Side-chain chemistry of a nanobody against a Tepidiforma LexA family protein

A surface that mixes oily and charged groups poses an awkward problem, because a binder must cover the former without depriving the latter of the hydrogen bonds they make with water. The site considered here, on a LexA family protein from Tepidiforma, is such a surface. Its helices display aromatic rings among polar side chains, and the neighbouring strand and loops offer methionine, tryptophan, arginines and backbone groups. All structures and binding effects described here are computed, and none has been measured.

The target sequence is: MRPLVSDLELLRAIAAHIEEHGVPPTYRELAQRVGIRHVSVAFYGTCRLIDRGWVRMAWFARSRAIRITDAGRAALDSATPAEVTA

The starting nanobody is: EVQLVESGGGLVQPGGSLRLSCTASGMTSDDYAMGWYRQAPGNQRELAATIMSDGLTIYADSVKGRFTISRDKNTVYLQMNSLKPEDTAVYYCHLLDLGGGPDEIDYWGQGTQVTVSS

Residues are numbered sequentially along each chain, without an antibody numbering scheme, and every substitution is in the nanobody. In the starting model, its A33 in CDR1 and M52 and I58 in CDR2 cover the target's helical patch around F43 and Y44. From CDR3, L96 and L98 rest on the target's Y27, while E104 and D106 hydrogen-bond to target backbone. Framework residues Y37, R45 and W108 cover the target's M57 and W59. This design is initially the best design so far, the parent and point of comparison for each mutant until another replaces it.

The mutant E104I+I105L+Y107L, altered entirely in CDR3, is predicted to bind far worse and is discarded. In the parent, E104 lies against the target's T26 and Y27 and hydrogen-bonds to the backbone of Y27 and R28, whereas I105 and Y107 only graze the loop around the target's R62. The mutant has no reliable pose. Isoleucine cannot replace the hydrogen bonds of a carboxylate, which suggests a cause, although the substitutions are not tested separately.

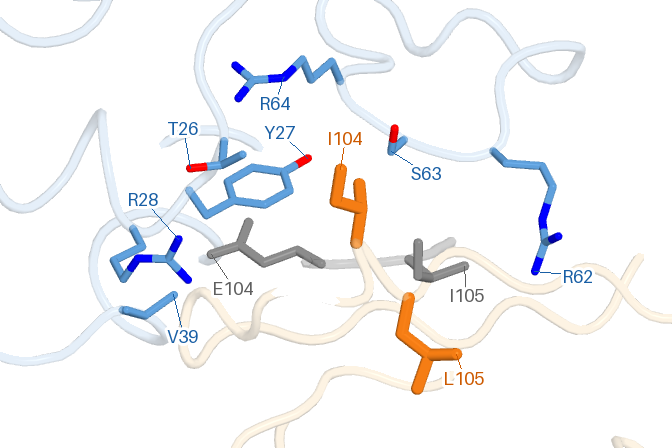
E104I and I105L, overlaid on the earlier design's pose near target T26, Y27, R28, R62 and S63, with old side chains gray, new ones orange and target residues blue. Only one of the repeated predictions is pictured each time, with dashes for its possible hydrogen bonds; a bond that most other predictions lack is treated as absent in the text.

With M52F+E104G, the modelled interface deteriorates severely, and the starting design is retained. The flexible M52 of CDR2 had fitted against the target's S40, F43 and Y44, where a rigid ring may be harder to accommodate. Glycine at 104 also removes the side chain that engaged target backbone. No dependable arrangement of the complex emerges to distinguish these explanations.

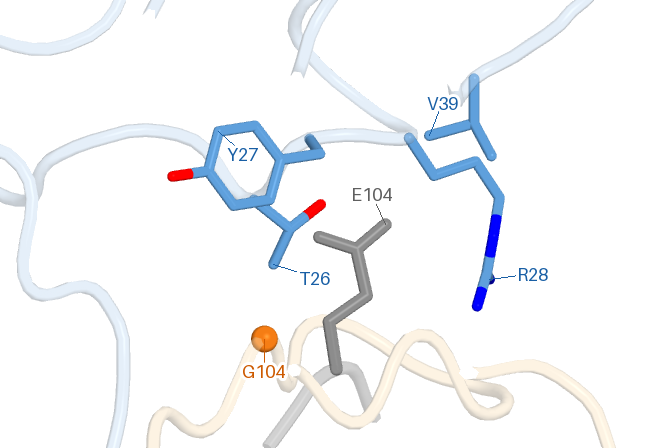
E104G beside target T26, Y27, R28 and V39.

H94P+E104L underperforms by a wide margin in silico and is dropped. H94, at the base of CDR3, had touched the target's F43 and M57, and proline could disturb the backbone there as well as remove those contacts. Leucine at 104 has roughly the bulk of glutamate but none of its polarity. The binder again cannot be placed with confidence, and loss of E104 is the common feature of these mutants, though always alongside another change.

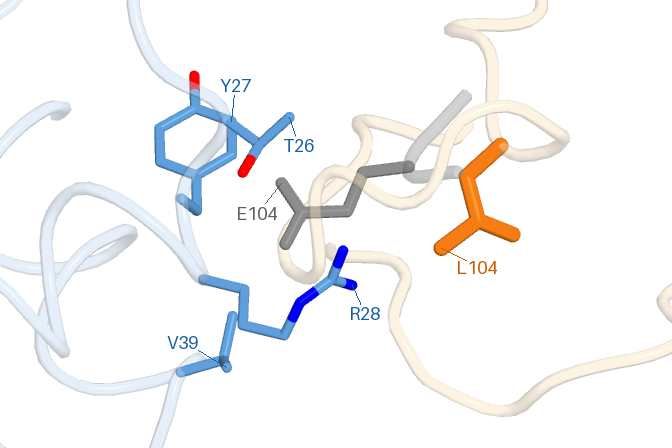
E104L, superimposed on the earlier design's pose, with target T26, Y27, R28 and V39.

The single substitution M52D is predicted to destabilize the complex greatly and is not kept. It exchanges the methionine lying on the target's S40, F43 and Y44 for a short, charged side chain, and leaves the pose uncertain. In this background, the cost of giving up nonpolar contact and stripping water from a carboxylate presumably goes unpaid.

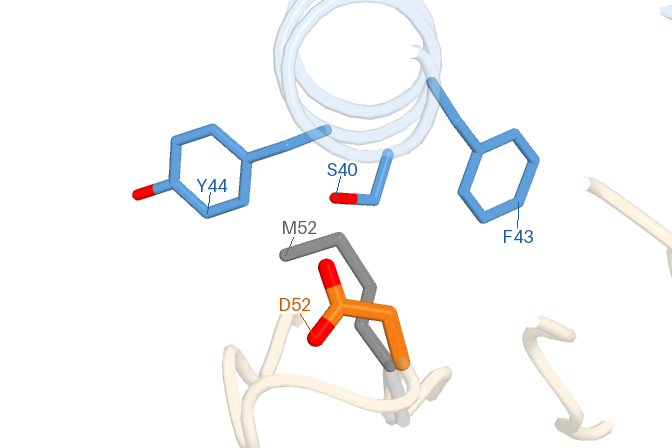
M52D, placed in the earlier design's pose, with target S40, F43 and Y44.

T50F+M52S+T57F, confined to CDR2, is far inferior by the score and is also set aside. The parent's T50 only brushes the target's F43 and C47, and T57 scarcely reaches its Y44. Enlarging both while shrinking M52 may crowd the edges of the patch and uncover its centre, but the model yields no credible pose in which to check this.

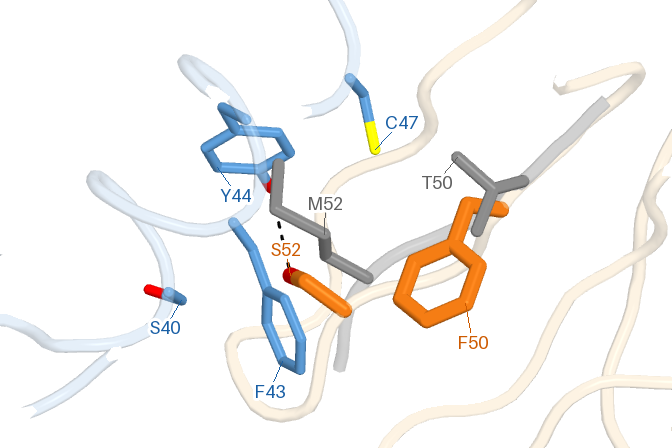
M52S and T50F alongside target S40, F43, Y44 and C47.

L96I+G101W+P102W is predicted to bind worse, so the starting design stands. L96 had bridged the target's Y27 and F43, while G101 and P102 sat at the fringe of its R28. Isoleucine branches closer to the backbone than leucine, and replacing glycine and proline with tryptophans could reshape CDR3. The pose is too uncertain to show which matters.

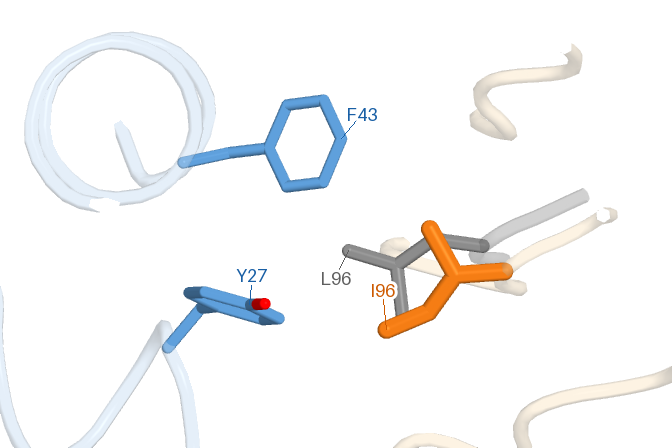
L96I next to target Y27 and F43.

On introducing D31E+L98F, the modelled interface improves, and this mutant becomes the best design so far. D31 in CDR1 had no persistent contact, but the longer glutamate forms a salt bridge with the target's R28. F98 keeps the leucine's contacts with the target's Y27 and V39, trades S40 for F43, and hydrogen-bonds to R28 through the backbone. The binder's H94 loses touch with the target's M57. Both charge pairing and aromatic packing plausibly contribute to the gain.

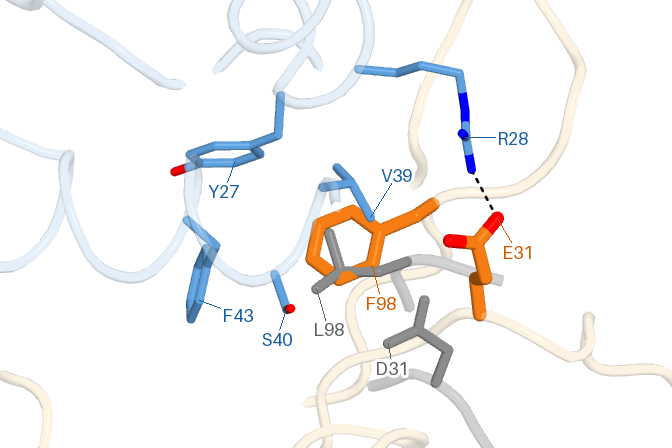
L98F and D31E with target Y27, R28, V39, S40 and F43.

E31D+L96A+F98Y underperforms that design in silico and is not carried forward. Returning to aspartate forfeits the salt bridge to the target's R28, and A96 still touches the target's F43 but no longer reaches Y27. A salt bridge between the binder's D103 and the target's R64 also disappears. Y98 preserves the phenylalanine's contacts and adds the target's S40, so the shortened side chains are the likelier culprits.

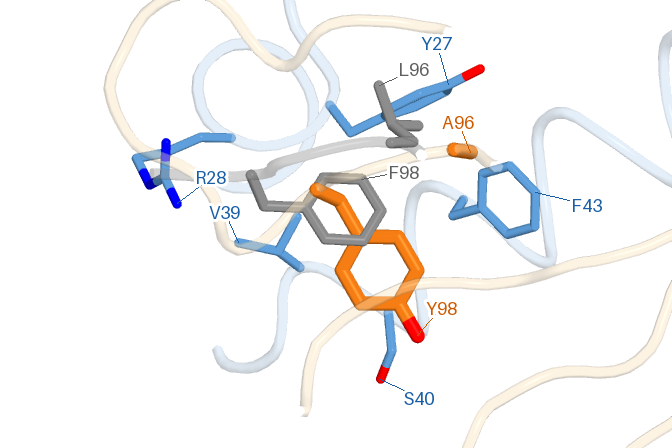
F98Y and L96A among target Y27, R28, V39, S40 and F43.

D106Q, in CDR3, is predicted to stabilize the complex and is adopted. The aspartate had held the target's R62 through a backbone-to-backbone hydrogen bond. Glutamine keeps that bond and adds others to the backbone of the target's A58 and A61, probably because its longer side chain ends in an amide that can donate to carbonyl oxygens, as a carboxylate cannot. In the framework, W108 gains a hydrogen bond to the backbone of the target's W59, and L47 meets the target's C47.

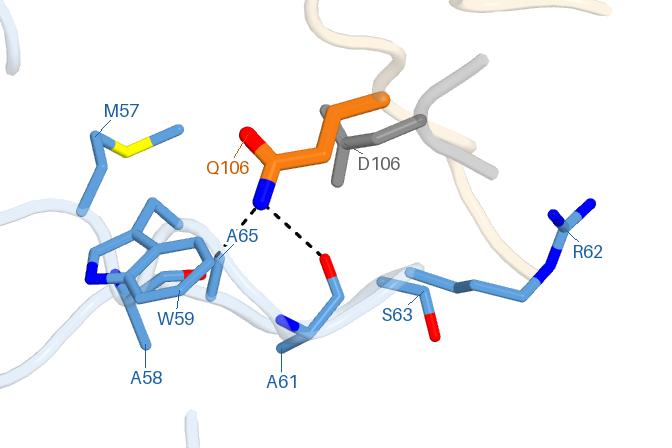
D106Q beside the target segment containing M57, A58, W59, A61, R62, S63 and A65.

L96F+G100Y+I105A is superior by the score and takes over as the best design so far. F96 rests on the target's Y27, without the leucine's contact to F43. Y100 just reaches the target's R28, where glycine made no steady contact, and A105 touches the target's R62 as isoleucine did. Around them, H94 regains the target's M57, E104 bonds to the backbone of its R64, and Y107 settles on its R62. The binder's L47 leaves the target's C47, and its D61 leaves the target's D51, ending both a backbone hydrogen bond and a like-charge approach. The benefit may come from this broad resettling and cannot be assigned to one substitution.

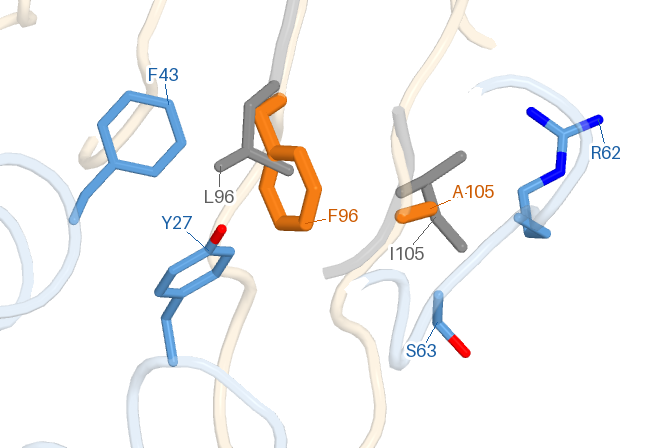
L96F and I105A with target Y27, F43, R62 and S63.

With A33V alone, the design is predicted to bind worse, and alanine stays. Either side chain at this CDR1 position touches the target's F43, so the extra bulk finds no new partner. Meanwhile the binder's E31 loses contact with the target's V39, and its D54 loses a hydrogen bond to the target's S40, suggesting that valine nudges nearby loop residues out of place.

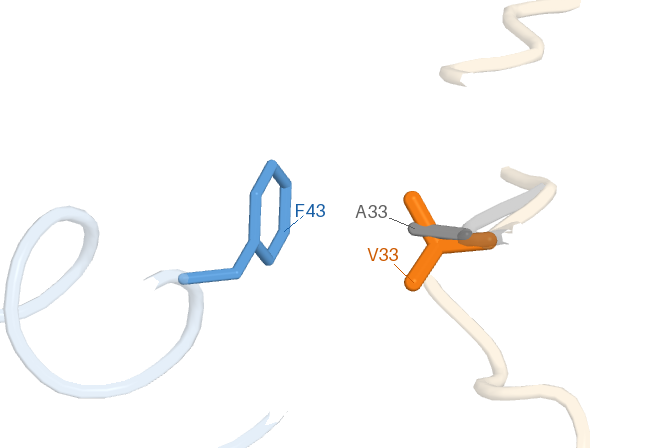
A33V against target F43.

A33V+M52D leaves the modelled interface about as good as that of the best design so far, which is retained. V33 now reaches the target's Y44 as well as F43. Methionine had lain on the target's S40 and F43, whereas D52 hydrogen-bonds to S40, which the binder's D54 releases, and makes a backbone hydrogen bond with Y44. The binder's T50 and L56 also engage that tyrosine, and F98 touches S40. Thus M52D, so damaging in the starting design, here offsets the cost of valine, apparently because the altered surroundings give it polar partners.

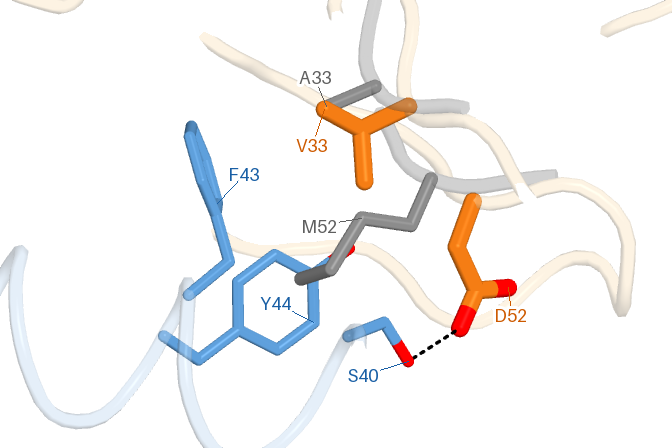
M52D and A33V with target S40, F43 and Y44.

For A33L+H94F+G101A, the modelled interface deteriorates sharply, and the mutant is rejected. L33 extends the alanine's reach from the target's F43 to Y44, and F94 adds F43 to the histidine's contact with M57, while A101 loses the glycine's faint touch on R28. New polar contacts appear, including salt bridges to the target's R62 and R64, but the binder's E31, D54 and I58 part from the target's V39, S40 and C47, respectively. Crowding around F43 is possible, although the contacts do not explain so large a decline.

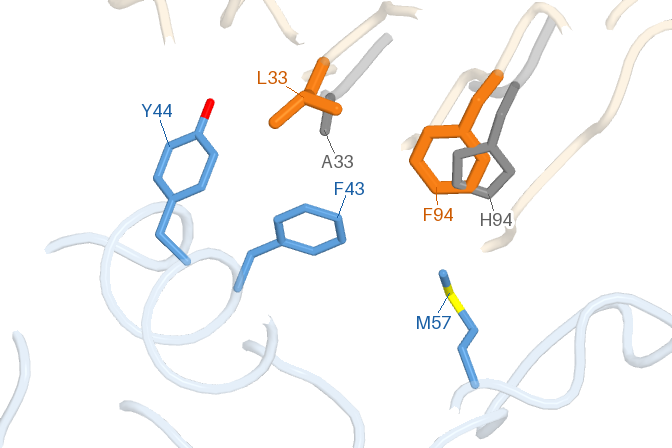
A33L and H94F near target F43, Y44 and M57.

D54L+F96N+Y107G is predicted to destabilize the complex substantially and goes no further. L54 gives up the hydrogen bond to the target's S40 without finding a replacement, N96 touches the target's F43 instead of Y27, and G107 abandons its R62. The binder's G99 also loses a backbone hydrogen bond to the target's R28, and its D61 again nears the like-charged target D51. These scattered losses seem to outweigh gains such as a restored salt bridge from D103 to the target's R64.

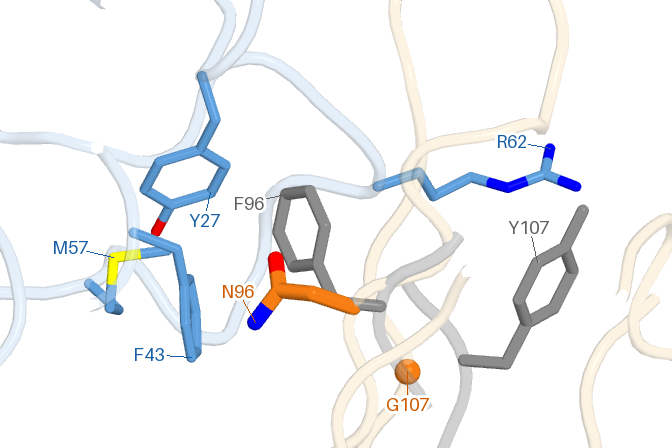
F96N and Y107G with target Y27, F43, M57 and R62.

A33E+I58L+E104D performs far worse in silico and is abandoned. The binder shifts on the target, and E33 loses the alanine's contact with F43. Whereas I58 covered the target's F43, Y44 and C47, L58 only skims its R37 and H38. D104 keeps none of the glutamate's contacts, including the bonds to the backbone of the target's Y27 and R64. Aspartate may be too short, or a charge at 33 unwelcome beside a ring, but the shift obscures cause and effect.

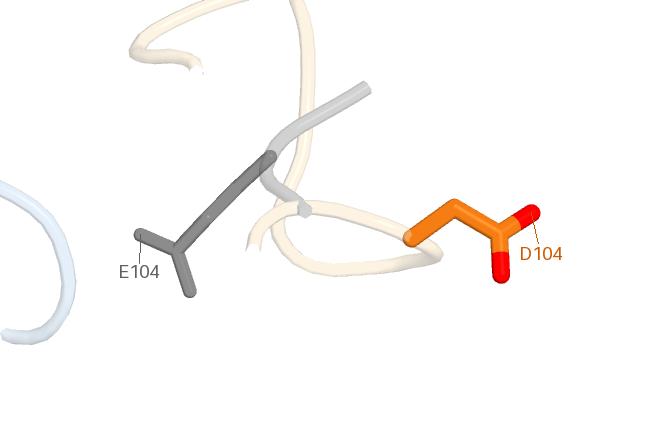
E104D, with the old binder overlaid on the new pose and no target residue near enough to draw.

A33V+M52D+D54F outperforms the best design so far in silico and replaces it. V33 stays on the target's F43, and D52 again exchanges the methionine's packing on F43 for hydrogen bonds with S40 and Y44. The binder's T50 and L56 engage Y44 and F98 gains S40, although E31 leaves the target's V39. F54 now lies against the target's H38. Because A33V+M52D was about neutral, D54F accounts for the gain in this background. The likely reason is that D52 takes over the bond to S40, freeing position 54 to swap a nearby second negative charge for a useful ring.

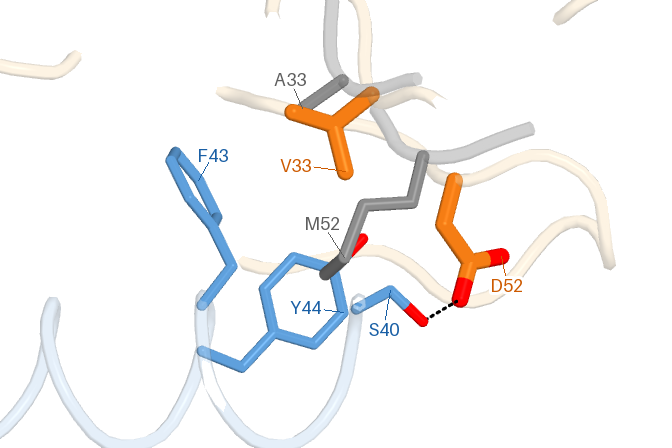
M52D and A33V shown against target S40, F43 and Y44.

This mutant is the best design overall, with a confidently modelled interface and far better predicted binding than the start. It carries D31E+A33V+M52D+D54F+L96F+L98F+G100Y+I105A+D106Q.

Its sequence is: EVQLVESGGGLVQPGGSLRLSCTASGMTSDEYVMGWYRQAPGNQRELAATIDSFGLTIYADSVKGRFTISRDKNTVYLQMNSLKPEDTAVYYCHLFDFGYGPDEAQYWGQGTQVTVSS

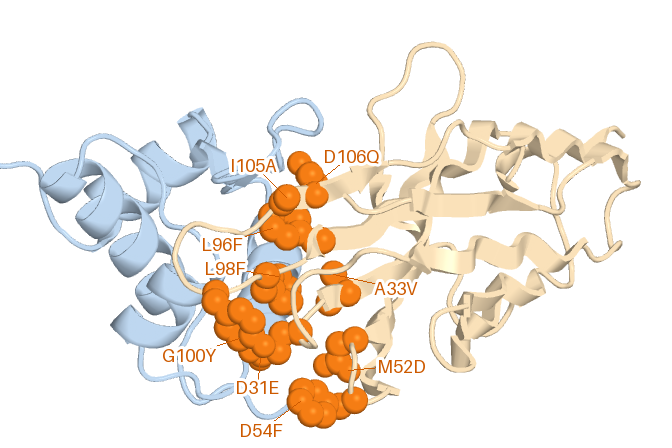
The whole final complex, with the target pale blue, the binder pale orange and side chains that differ from the start as orange spheres.

The predictions favor a binder that covers the target's rings and meets the surrounding polar groups with side chains of sufficient reach. Phenylalanines at binder positions 96 and 98 suit the target's Y27, V39 and F43, with I58 covering its Y44 and C47, and framework Y37, R45 and W108 covering its M57 and W59. At the polar margins, the models prefer glutamate at 31 for the target's R28, glutamate at 104 for the backbone of its Y27 and R64, and glutamine at 106 for the backbone of its A58 and A61, with Y107 resting on its R62. Aspartate at 52 for the target's S40 and phenylalanine at 54 for its H38 are favored as a set with V33, since neither M52D nor A33V helps alone where tested. The predictions argue against replacing E104, shrinking position 96, or putting leucine or a charge at 33, though each of these warnings rests on mutants with several substitutions.